# Fitting an Antibody to the Charged Strands of a Sortase

A surface that mixes acidic, basic and nonpolar groups poses a problem of placement: a binder must cover the hydrocarbon without burying a charge that has no partner. The site considered here, on a sortase from Pseudomonadota, sets glutamates and lysines beside isoleucines along its strands and loops.

Target sequence, which may be one domain of the protein: MSKSFLFGIIGITTFAYGAYLPIKAELAQYLIQSAWNVSNSTGYQVKPWNWMDSHPVMRLSSTKHDQDLIVLSGDTGNVLAFGPGYNVETNYPGHNGTTLISGHRDTHFSFLQEISIGDEFKLDSILDNNDYIYEVSNIKIIDSDQQDISTSNNQSELKLVTCYPFNALIAGGSLRYVVTAALVLD

Starting antibody Fv: VH: EVKLEESGGGLVQPGGSMKLSCAASGFTVKDYRMNWVRQSPEKGLEWVAEIRKTESRTAIYYAESVKERFTILRDDSKSSVYLQMNSLRAEDTGIYYCSRLSVSGGIVQTLLMDVWGAGTTVTVSS VL: DIQMTQSPTSLSASVGETVTITCRTSENVDGALTWYQQKQGKSPQVLVYNADTLMDGVPSRFSGSGSGTQYSLKINSLQPEDFGTYYCQHLYSPPYTFGGGTKLEIK

Computed backbone of the complex, before any changes:
Amino acid sequence: MSKSFLFGIIGITTFAYGAYLPIKAELAQYLIQSAWNVSNSTGYQVKPWNWMDSHPVMRLSSTKHDQDLIVLSGDTGNVLAFGPGYNVETNYPGHNGTTLISGHRDTHFSFLQEISIGDEFKLDSILDNNDYIYEVSNIKIIDSDQQDISTSNNQSELKLVTCYPFNALIAGGSLRYVVTAALVLD
Amino acid sequence: EVKLEESGGGLVQPGGSMKLSCAASGFTVKDYRMNWVRQSPEKGLEWVAEIRKTESRTAIYYAESVKERFTILRDDSKSSVYLQMNSLRAEDTGIYYCSRLSVSGGIVQTLLMDVWGAGTTVTVSS
Amino acid sequence: DIQMTQSPTSLSASVGETVTITCRTSENVDGALTWYQQKQGKSPQVLVYNADTLMDGVPSRFSGSGSGTQYSLKINSLQPEDFGTYYCQHLYSPPYTFGGGTKLEIK
Repeated sequence: MSKSFLFGIIGITTFAYGAYLPIKAELAQYLIQSAWNVSNSTGYQVKPWNWMDSHPVMRLSSTKHDQDLIVLSGDTGNVLAFGPGYNVETNYPGHNGTTLISGHRDTHFSFLQEISIGDEFKLDSILDNNDYIYEVSNIKIIDSDQQDISTSNNQSELKLVTCYPFNALIAGGSLRYVVTAALVLD
Repeated sequence: EVKLEESGGGLVQPGGSMKLSCAASGFTVKDYRMNWVRQSPEKGLEWVAEIRKTESRTAIYYAESVKERFTILRDDSKSSVYLQMNSLRAEDTGIYYCSRLSVSGGIVQTLLMDVWGAGTTVTVSS
Repeated sequence: DIQMTQSPTSLSASVGETVTITCRTSENVDGALTWYQQKQGKSPQVLVYNADTLMDGVPSRFSGSGSGTQYSLKINSLQPEDFGTYYCQHLYSPPYTFGGGTKLEIK
């Protein structure tokens, strides 16, 4: 087998892999949006693709900050690569207790650095086929090595969590930026 | 200078009605969360009501003890906040304060009742 | 509603002593806690907000601490002008309930 032929195969394989990743990421976002559209219209959970261990559960939006995000079930690193993640061990939106959603500071949740007390979020949920409005009431930085993110069993609230600082170059810090929003009752 | 001035208190019989006024100066009332807080010797300070404008609505909250009897109102053209009190009871007796709740801080933000009026006295007695 | 338990209800101390007032909440208020001083005949004045942030113009002998459901106000080297009534309040979510108050009397 000639060395030139072997180097040609390695070169083509490396290029194909490099082009595949951006295309795959773009297709993944399209499939997630499509799965949300079907889930929202039917009320059933729809996976973006068959082997994904997650599915859209909510749409988080803010008109003031021009945000419209599809929230996925679960908040593991694999899920957070694709969008904000709902912590499934926390309460459903609209119910008593905390609903916790996590996201990456440099992608989906970078806008949190511009949030102020009094800002509103709309949360469309397929978990109970309702939509809710939450209003920001508290903004904190916590050290997750020193304390857990607080949750409530009684107060209907939304917590949006990301890593802090927003401009950090090194992943893995223990600081978390926590935005708490109270359910708006009609 | 930022100021709040309450008025409209006095003596009223049980079951009666009274309207308190809070005149604001030095700031735009519609941009802030406006609150009523009352005080009695028996209960100390007791939060009563809040009114604020949000992105989507006018938000109004009441303490359970006054819900459906009291109405908080705002007139932005007069820079004023009102508390309409109906079906008054002896336990509503006290000093009623108007207070401004503002946002303090930058990256970490918190609420603060930074401006209080001097109060107006309401006495509910036969 | 979040219940606020403030202790002690009353306190007598001498000038120069250090006193501590505590406030316990029935639910976590995430540090959204304010301490007030009220002199007789006056409206409440903010001493400490956000649990530990001293209001401008308040003497440094006042300090706040705490997190979660337990909070404290400490007054070092008590002065004659420090007598009055002290209240805690949470500003986490409506209703914004107050503690029952602590009457501080100077001997």

All structures and binding effects described here are computed predictions, not experimental observations. The prefixes H: and L: mark the antibody's heavy and light chains, and unprefixed residues belong to the target. Numbering runs sequentially along each chain and follows no antibody convention.

Initially, CDR-H1 and CDR-H2 face Glu120 and Glu135, CDR-H3 lies across Ile117 and Ile141, and CDR-L1 reaches Lys140 and Lys159. Each variant is built on and compared with the template, the best design so far.

## 1. H:E55D and H:V103P

H:Glu55 rests against the similarly charged Glu120, and H:Val103 against Ile117. The variant scores below the template.

H:Asp55 lies near both Asp119 and Glu120, while H:Pro103 still meets Ile117. Added repulsion or proline's restriction of the CDR-H3 backbone could be responsible.

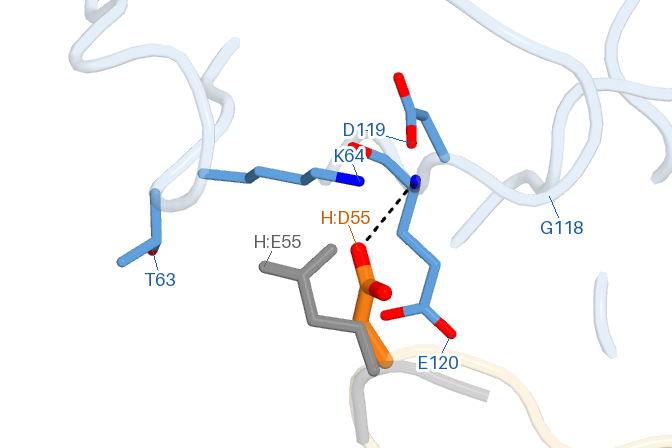
H:E55D near Asp119 and Glu120, with the old side chain gray, the new one orange and target residues blue. Dashes in these pictures mark polar contacts in a single prediction; a bond that most other predictions lack is treated as absent in the text.

## 2. H:R33Y and H:L111R

H:Arg33 in CDR-H1 forms a salt bridge with Glu135, and H:Leu111 in CDR-H3 grazes Ile117. The pair is predicted to weaken binding greatly.

No reliable binding geometry emerges. Removing a partner of Glu135 and placing a charge beside nonpolar Ile117 are both plausible costs.

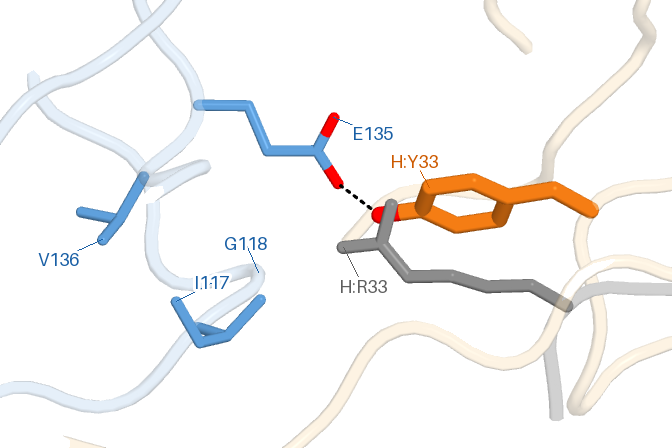
H:R33Y with Ile117 and Glu135.

## 3. H:V108E and H:L111Y

Within CDR-H3, H:Val108 contacts Ile141, whereas H:Leu111 scarcely reaches Ile117. The calculation favors this variant, which becomes the template.

H:Glu108 lies along Lys140 and Ile141 and hydrogen-bonds to the Ile141 backbone. H:Tyr111 covers Ile117 and Ser137, and H:Arg52 gains packing against Glu135. Glutamate probably adds a polar anchor while its methylenes preserve packing, and the ring may fill space that leucine leaves empty. Their contributions cannot be separated.

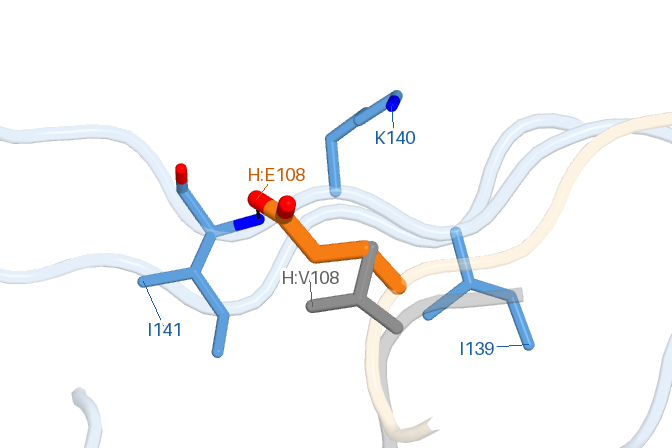
H:V108E beside Ile139, Lys140 and Ile141.

## 4. H:S56W and L:D30S

H:Ser56 hydrogen-bonds to Glu120, while L:Asp30 bonds to Ser150 and pairs with Lys159. The result scores far below the template.

The antibody binds in a different orientation, with H:Trp56 against Glu120, Phe121, Lys122 and Ile133, and L:Ser30 without a lasting partner. The broader packing apparently cannot repay the lost polar interactions.

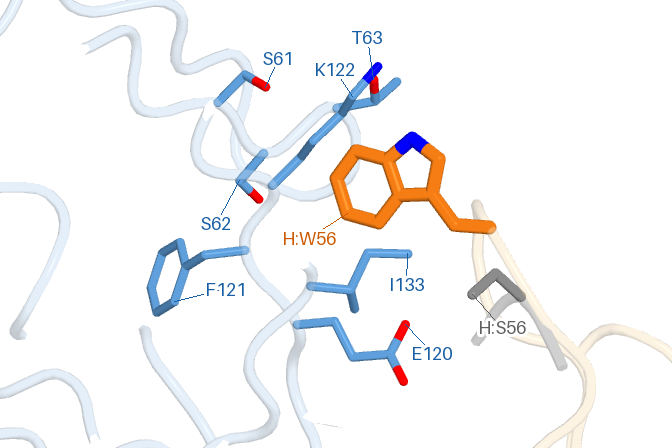
H:S56W among Glu120, Phe121, Lys122 and Ile133.

## 5. H:E55S and L:G31D

Despite their like charges, H:Glu55 and Glu120 share packing and backbone-mediated hydrogen bonds in this template. L:Gly31 brushes Lys140. These substitutions are predicted to be strongly deleterious.

L:Asp31 gains a salt bridge with Lys140, but the antibody shifts and H:Ser55 disengages. Hydrogen bonds from H:Ser56 to Glu120 and from H:Tyr61 to the Leu183 backbone also disappear. Loosening around CDR-H2 seems to outweigh the new ion pair.

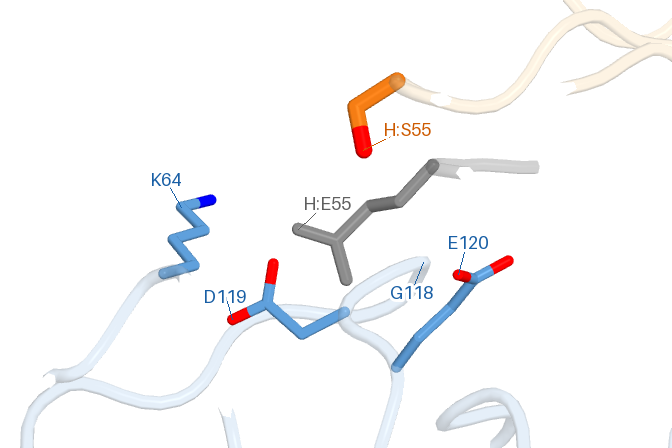
H:E55S near Lys64 and Glu120.

## 6. H:E55P and L:P94F

Proline replaces H:Glu55 at Glu120, and phenylalanine replaces L:Pro94, a CDR-L3 residue in faint contact with Gln155. The calculation heavily disfavors the combination.

The complex is too uncertain for contacts to be assigned. Because proline restricts the backbone, either adding or removing one might reshape a loop.

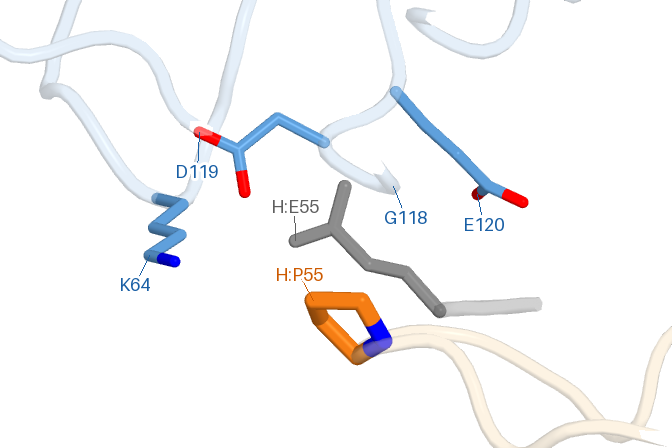
H:E55P with Lys64, Asp119 and Glu120.

## 7. H:R52Y and L:G31P

H:Arg52 in CDR-H2 lies against Glu135 in a salt bridge, and L:Gly31 sits at the edge of Lys140. Their replacement is predicted to diminish binding.

H:Tyr52 keeps the packing and hydrogen-bonds to Glu135, while L:Pro31 makes no consistent contact. The antibody moves, and H:Arg57 switches its salt bridge from Asp186 to Glu135. The bulky phenol or the stiffer CDR-L1 may force a poorer fit.

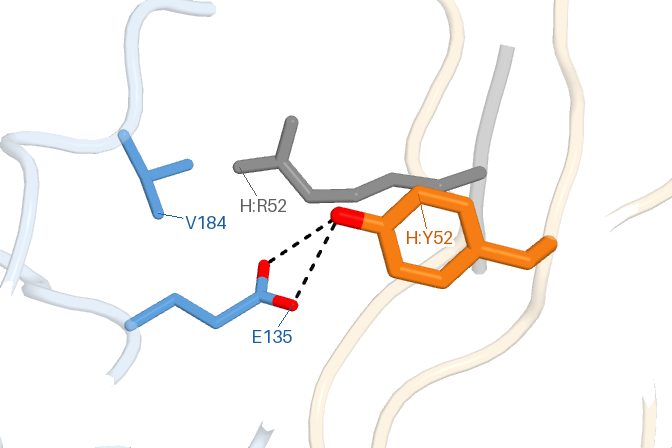
H:R52Y beside Glu135 and Val184.

## 8. H:E108L and L:N50A

H:Glu108 contacts Lys140 and bonds to the Ile141 backbone, whereas L:Asn50 in CDR-L2 only skims Lys140. This variant scores far below the template.

It has no dependable placement on the target. Leucine's side chain cannot hydrogen-bond, so a lost anchor at Ile141 is a reasonable explanation, although L:N50A may contribute.

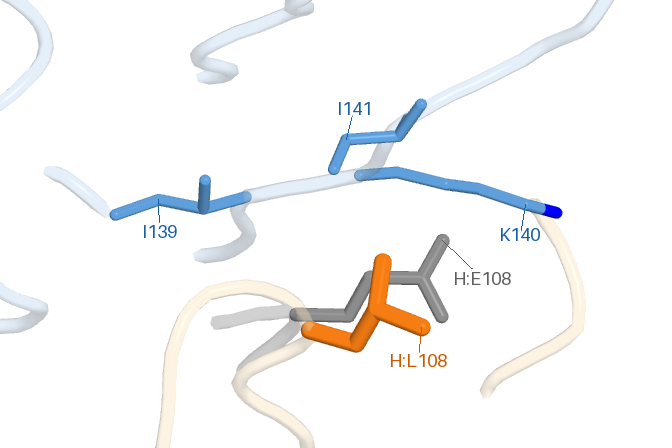
H:E108L alongside Lys140 and Ile141.

## 9. H:R52H and H:V103S

H:Arg52 pairs with Glu135, and H:Val103 leans on Ile117. Together the substitutions are predicted to strengthen binding, and both enter the template.

H:His52 lies against Glu135 and hydrogen-bonds to it, while H:Ser103 retains only light contact with Ile117. A backbone hydrogen bond to Glu120 passes from H:Glu55 to H:Ser56. With H:Arg33 already supplying a positive charge, a compact donor may suit Glu135 better than arginine or tyrosine, but the serine's share is unknown.

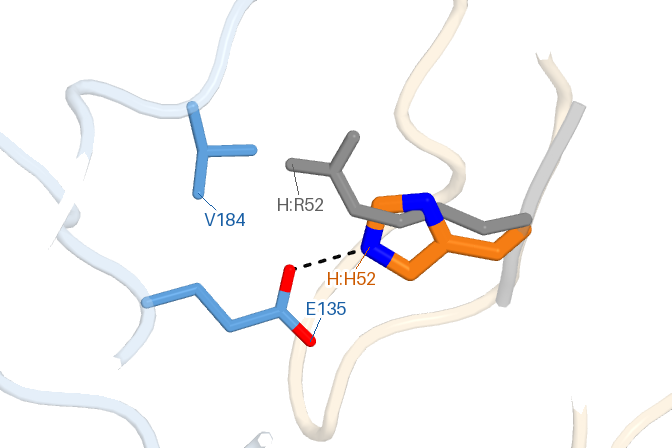
H:R52H beside Glu135 and Val184.

## 10. H:R57N and H:Y111P

H:Arg57 touches Ile133 and Val184 and forms a salt bridge with Asp186. H:Tyr111 covers Ile117 and Ser137. The changes are predicted to diminish binding sharply.

H:Asn57 contacts Glu120 instead, H:Pro111 reaches only Ile117, and H:Thr54 loses its hydrogen bond to Glu120. H:Glu50 also comes close to the like-charged Glu135. The shorter side chains probably give up useful reach in both loops.

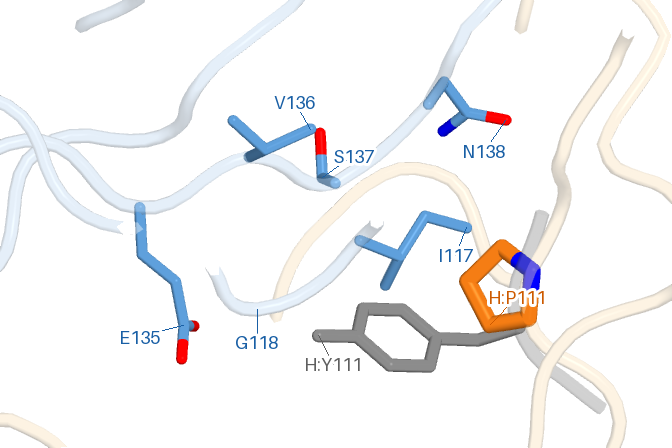
H:Y111P with Ile117, Glu135 and Ser137.

## 11. H:T54S and H:Y111I

H:Thr54 hydrogen-bonds to Glu120, and the H:Tyr111 ring spans Ile117 and Ser137. The variant is disfavored by the calculation.

H:Ser54 retains a hydroxyl but no stable contact, and H:Ile111 misses Ser137. The H:Arg33 salt bridge also disappears. New CDR-H3 hydrogen bonds to Tyr177 and the Ile115 backbone seem insufficient compensation, showing how even a conservative pair can rearrange an interface.

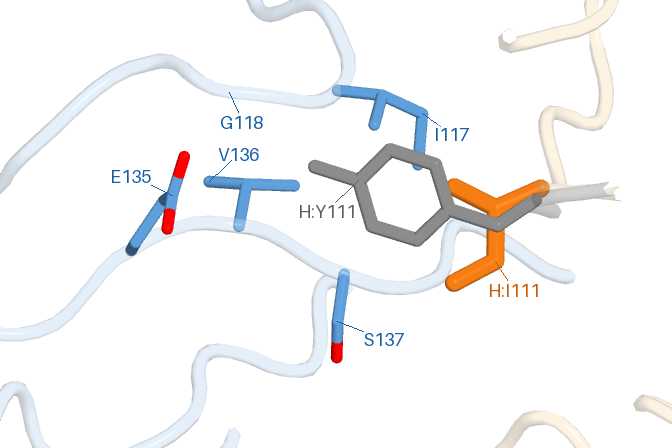
H:Y111I near Ile117 and Ser137.

## 12. H:S56R and L:Y92W

H:Ser56 hydrogen-bonds to Glu120, as L:Tyr92 in CDR-L3 does to Glu157. Exchanging them is predicted to weaken binding.

H:Arg56 turns to Ile133 and pairs with Asp186, while L:Trp92 settles against Asn138 and Thr180. A template salt bridge between H:Glu108 and Lys140 is lost. The hydroxyl groups probably serve the target's glutamates in a way that these new contacts cannot replace.

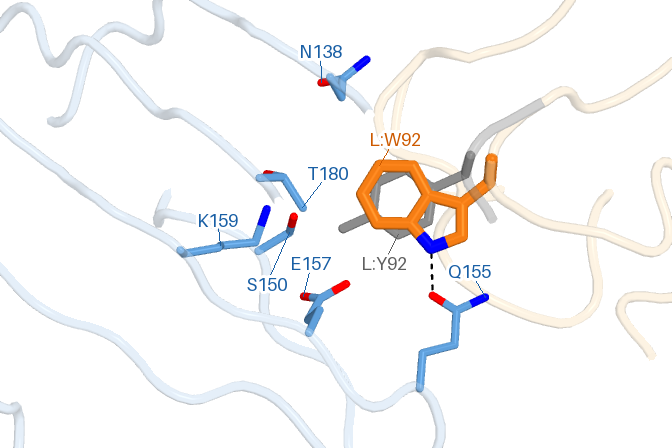
L:Y92W among Asn138, Glu157 and Thr180.

## 13. H:S103Y and L:N28Y

H:Ser103 lightly touches Ile117, and L:Asn28 in CDR-L1 rests on Ser150. The tyrosines are predicted to be roughly neutral, so the template stands.

H:Tyr103 meets Ile117 more fully, and L:Tyr28 keeps the Ser150 contact. Both positions appear to have room for a ring, with no evident net reward.

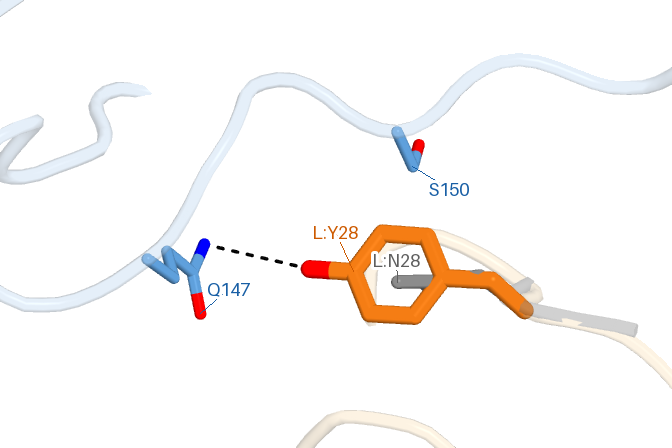
L:N28Y near Gln147 and Ser150.

## 14. H:E55P and H:T110S

H:Glu55 now contacts Lys64 and Glu120 and bonds to the latter's backbone. H:Thr110 borders loosely on Ile117, Ser137 and Asn138. The variant scores about level with the template and is not carried forward.

H:Pro55 still rests on Glu120, and H:Ser110 remains peripheral. Relief of repulsion may offset lost hydrogen bonding. Proline's tolerance here casts suspicion on L:P94F in variant 6, although the templates differ.

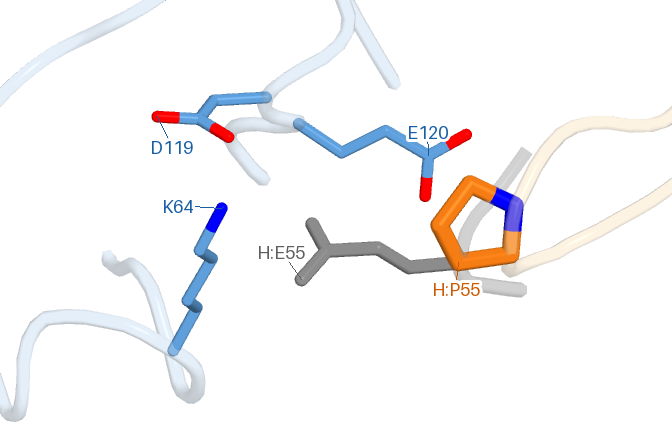
H:E55P beside Lys64, Asp119 and Glu120.

## 15. H:S56V and H:Q109Y

H:Ser56 bonds to Glu120. H:Gln109 lies against Ile117 and Ile139, bonding to the first's backbone through its side chain and to the second's through its main chain. The pair is predicted to be severely deleterious.

No convincing arrangement of the complex is found. Valine lacks serine's hydroxyl, and tyrosine is unlikely to reproduce glutamine's amide geometry, so either could remove an anchor.

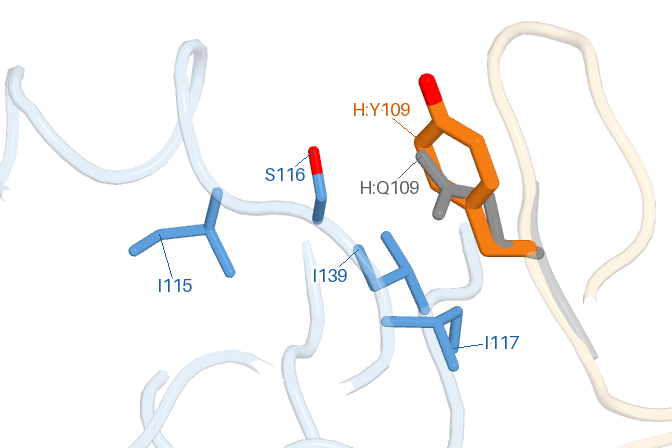
H:Q109Y with Ser116, Ile117 and Ile139.

## 16. H:I107F and L:E27D

H:Ile107 in CDR-H3 contacts Ile141, and L:Glu27 in CDR-L1 hydrogen-bonds to Ser152 and Asn154. Predicted binding is essentially unchanged, and the template is retained.

H:Phe107 only grazes Ile139, Ile141 and Tyr177, while the shorter L:Asp27 keeps just the Ser152 bond. These thinner contacts do not explain the even result.

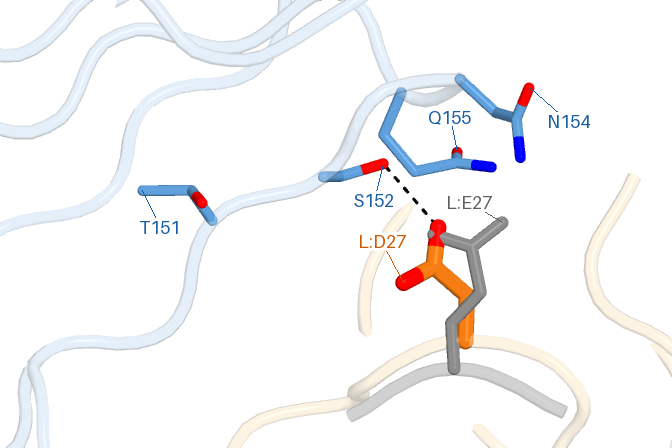
L:E27D near Ser152 and Asn154.

## 17. H:A59V and L:A32D

H:Ala59 in CDR-H2 makes marginal contact with Val184, as does L:Ala32 in CDR-L1 with Asn138. The substitutions are predicted to boost binding, and the variant becomes the template.

H:Val59 stays marginal, but L:Asp32 hydrogen-bonds to Asn138 and forms a salt bridge with Lys140, which H:Glu108 relinquishes. The L:Asp30 backbone also bonds to Lys140. This network makes aspartate the likelier contributor, though neither substitution is tested alone.

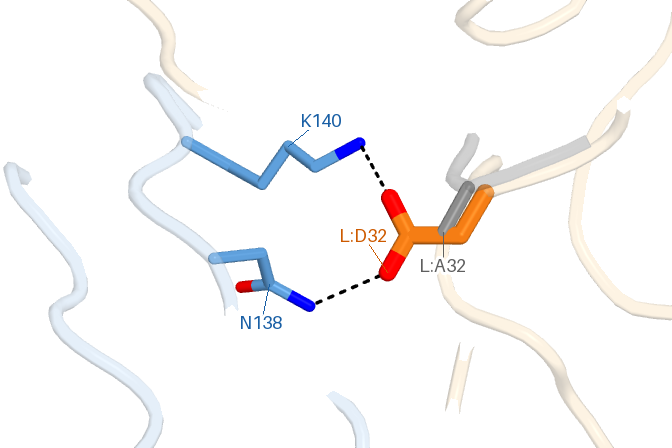
L:A32D beside Asn138 and Lys140.

## What the target wants from a binder

Variant 17 is the best design overall and scores far above the starting antibody. It carries H:R52H, H:A59V, H:V103S, H:V108E, H:L111Y and L:A32D, and its interface is modelled with confidence.

Final sequence: VH: EVKLEESGGGLVQPGGSMKLSCAASGFTVKDYRMNWVRQSPEKGLEWVAEIHKTESRTVIYYAESVKERFTILRDDSKSSVYLQMNSLRAEDTGIYYCSRLSSSGGIEQTYLMDVWGAGTTVTVSS VL: DIQMTQSPTSLSASVGETVTITCRTSENVDGDLTWYQQKQGKSPQVLVYNADTLMDGVPSRFSGSGSGTQYSLKINSLQPEDFGTYYCQHLYSPPYTFGGGTKLEIK

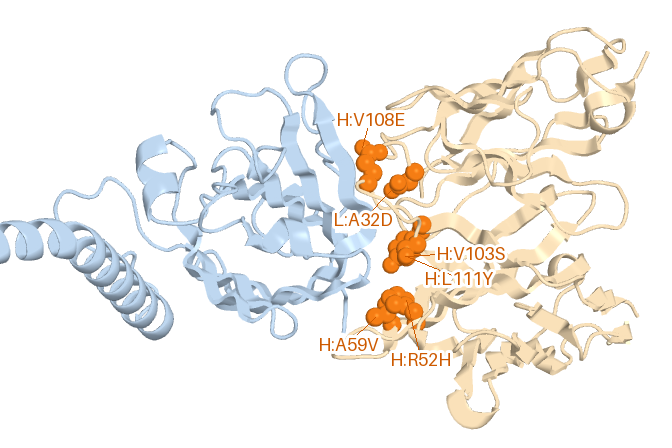
The final complex, with the target pale blue, the antibody pale orange and side chains that differ from the start as orange spheres.

The predictions favor matching each patch of the site separately, although paired substitutions make every single-position preference an inference. The acidic patch calls for hydrogen-bond donors and selected positive charges: H:Arg33 and compact H:His52 at Glu135, the hydroxyls of H:Thr54 and H:Ser56 at Glu120, and H:Arg57 at Asp186.

In CDR-H3, the favored residues combine packing with hydrogen bonds to the target backbone. H:Glu108 and H:Gln109 provide both, while aromatic H:Tyr111 covers Ile117 and Ser137. On the light chain, the calculation prefers carboxylates at L:Asp30 and L:Asp32, facing Lys159 and Lys140, and the L:Tyr92 hydroxyl at Glu157. Positions H:103, H:107, H:110, L:27 and L:28 tolerate some variation.

The predictions argue against replacing polar anchors with hydrocarbon or bulk, shrinking H:Tyr111, or substituting L:Gly31. A new salt bridge appears worthwhile only when the antibody can form it while keeping its main anchors in place.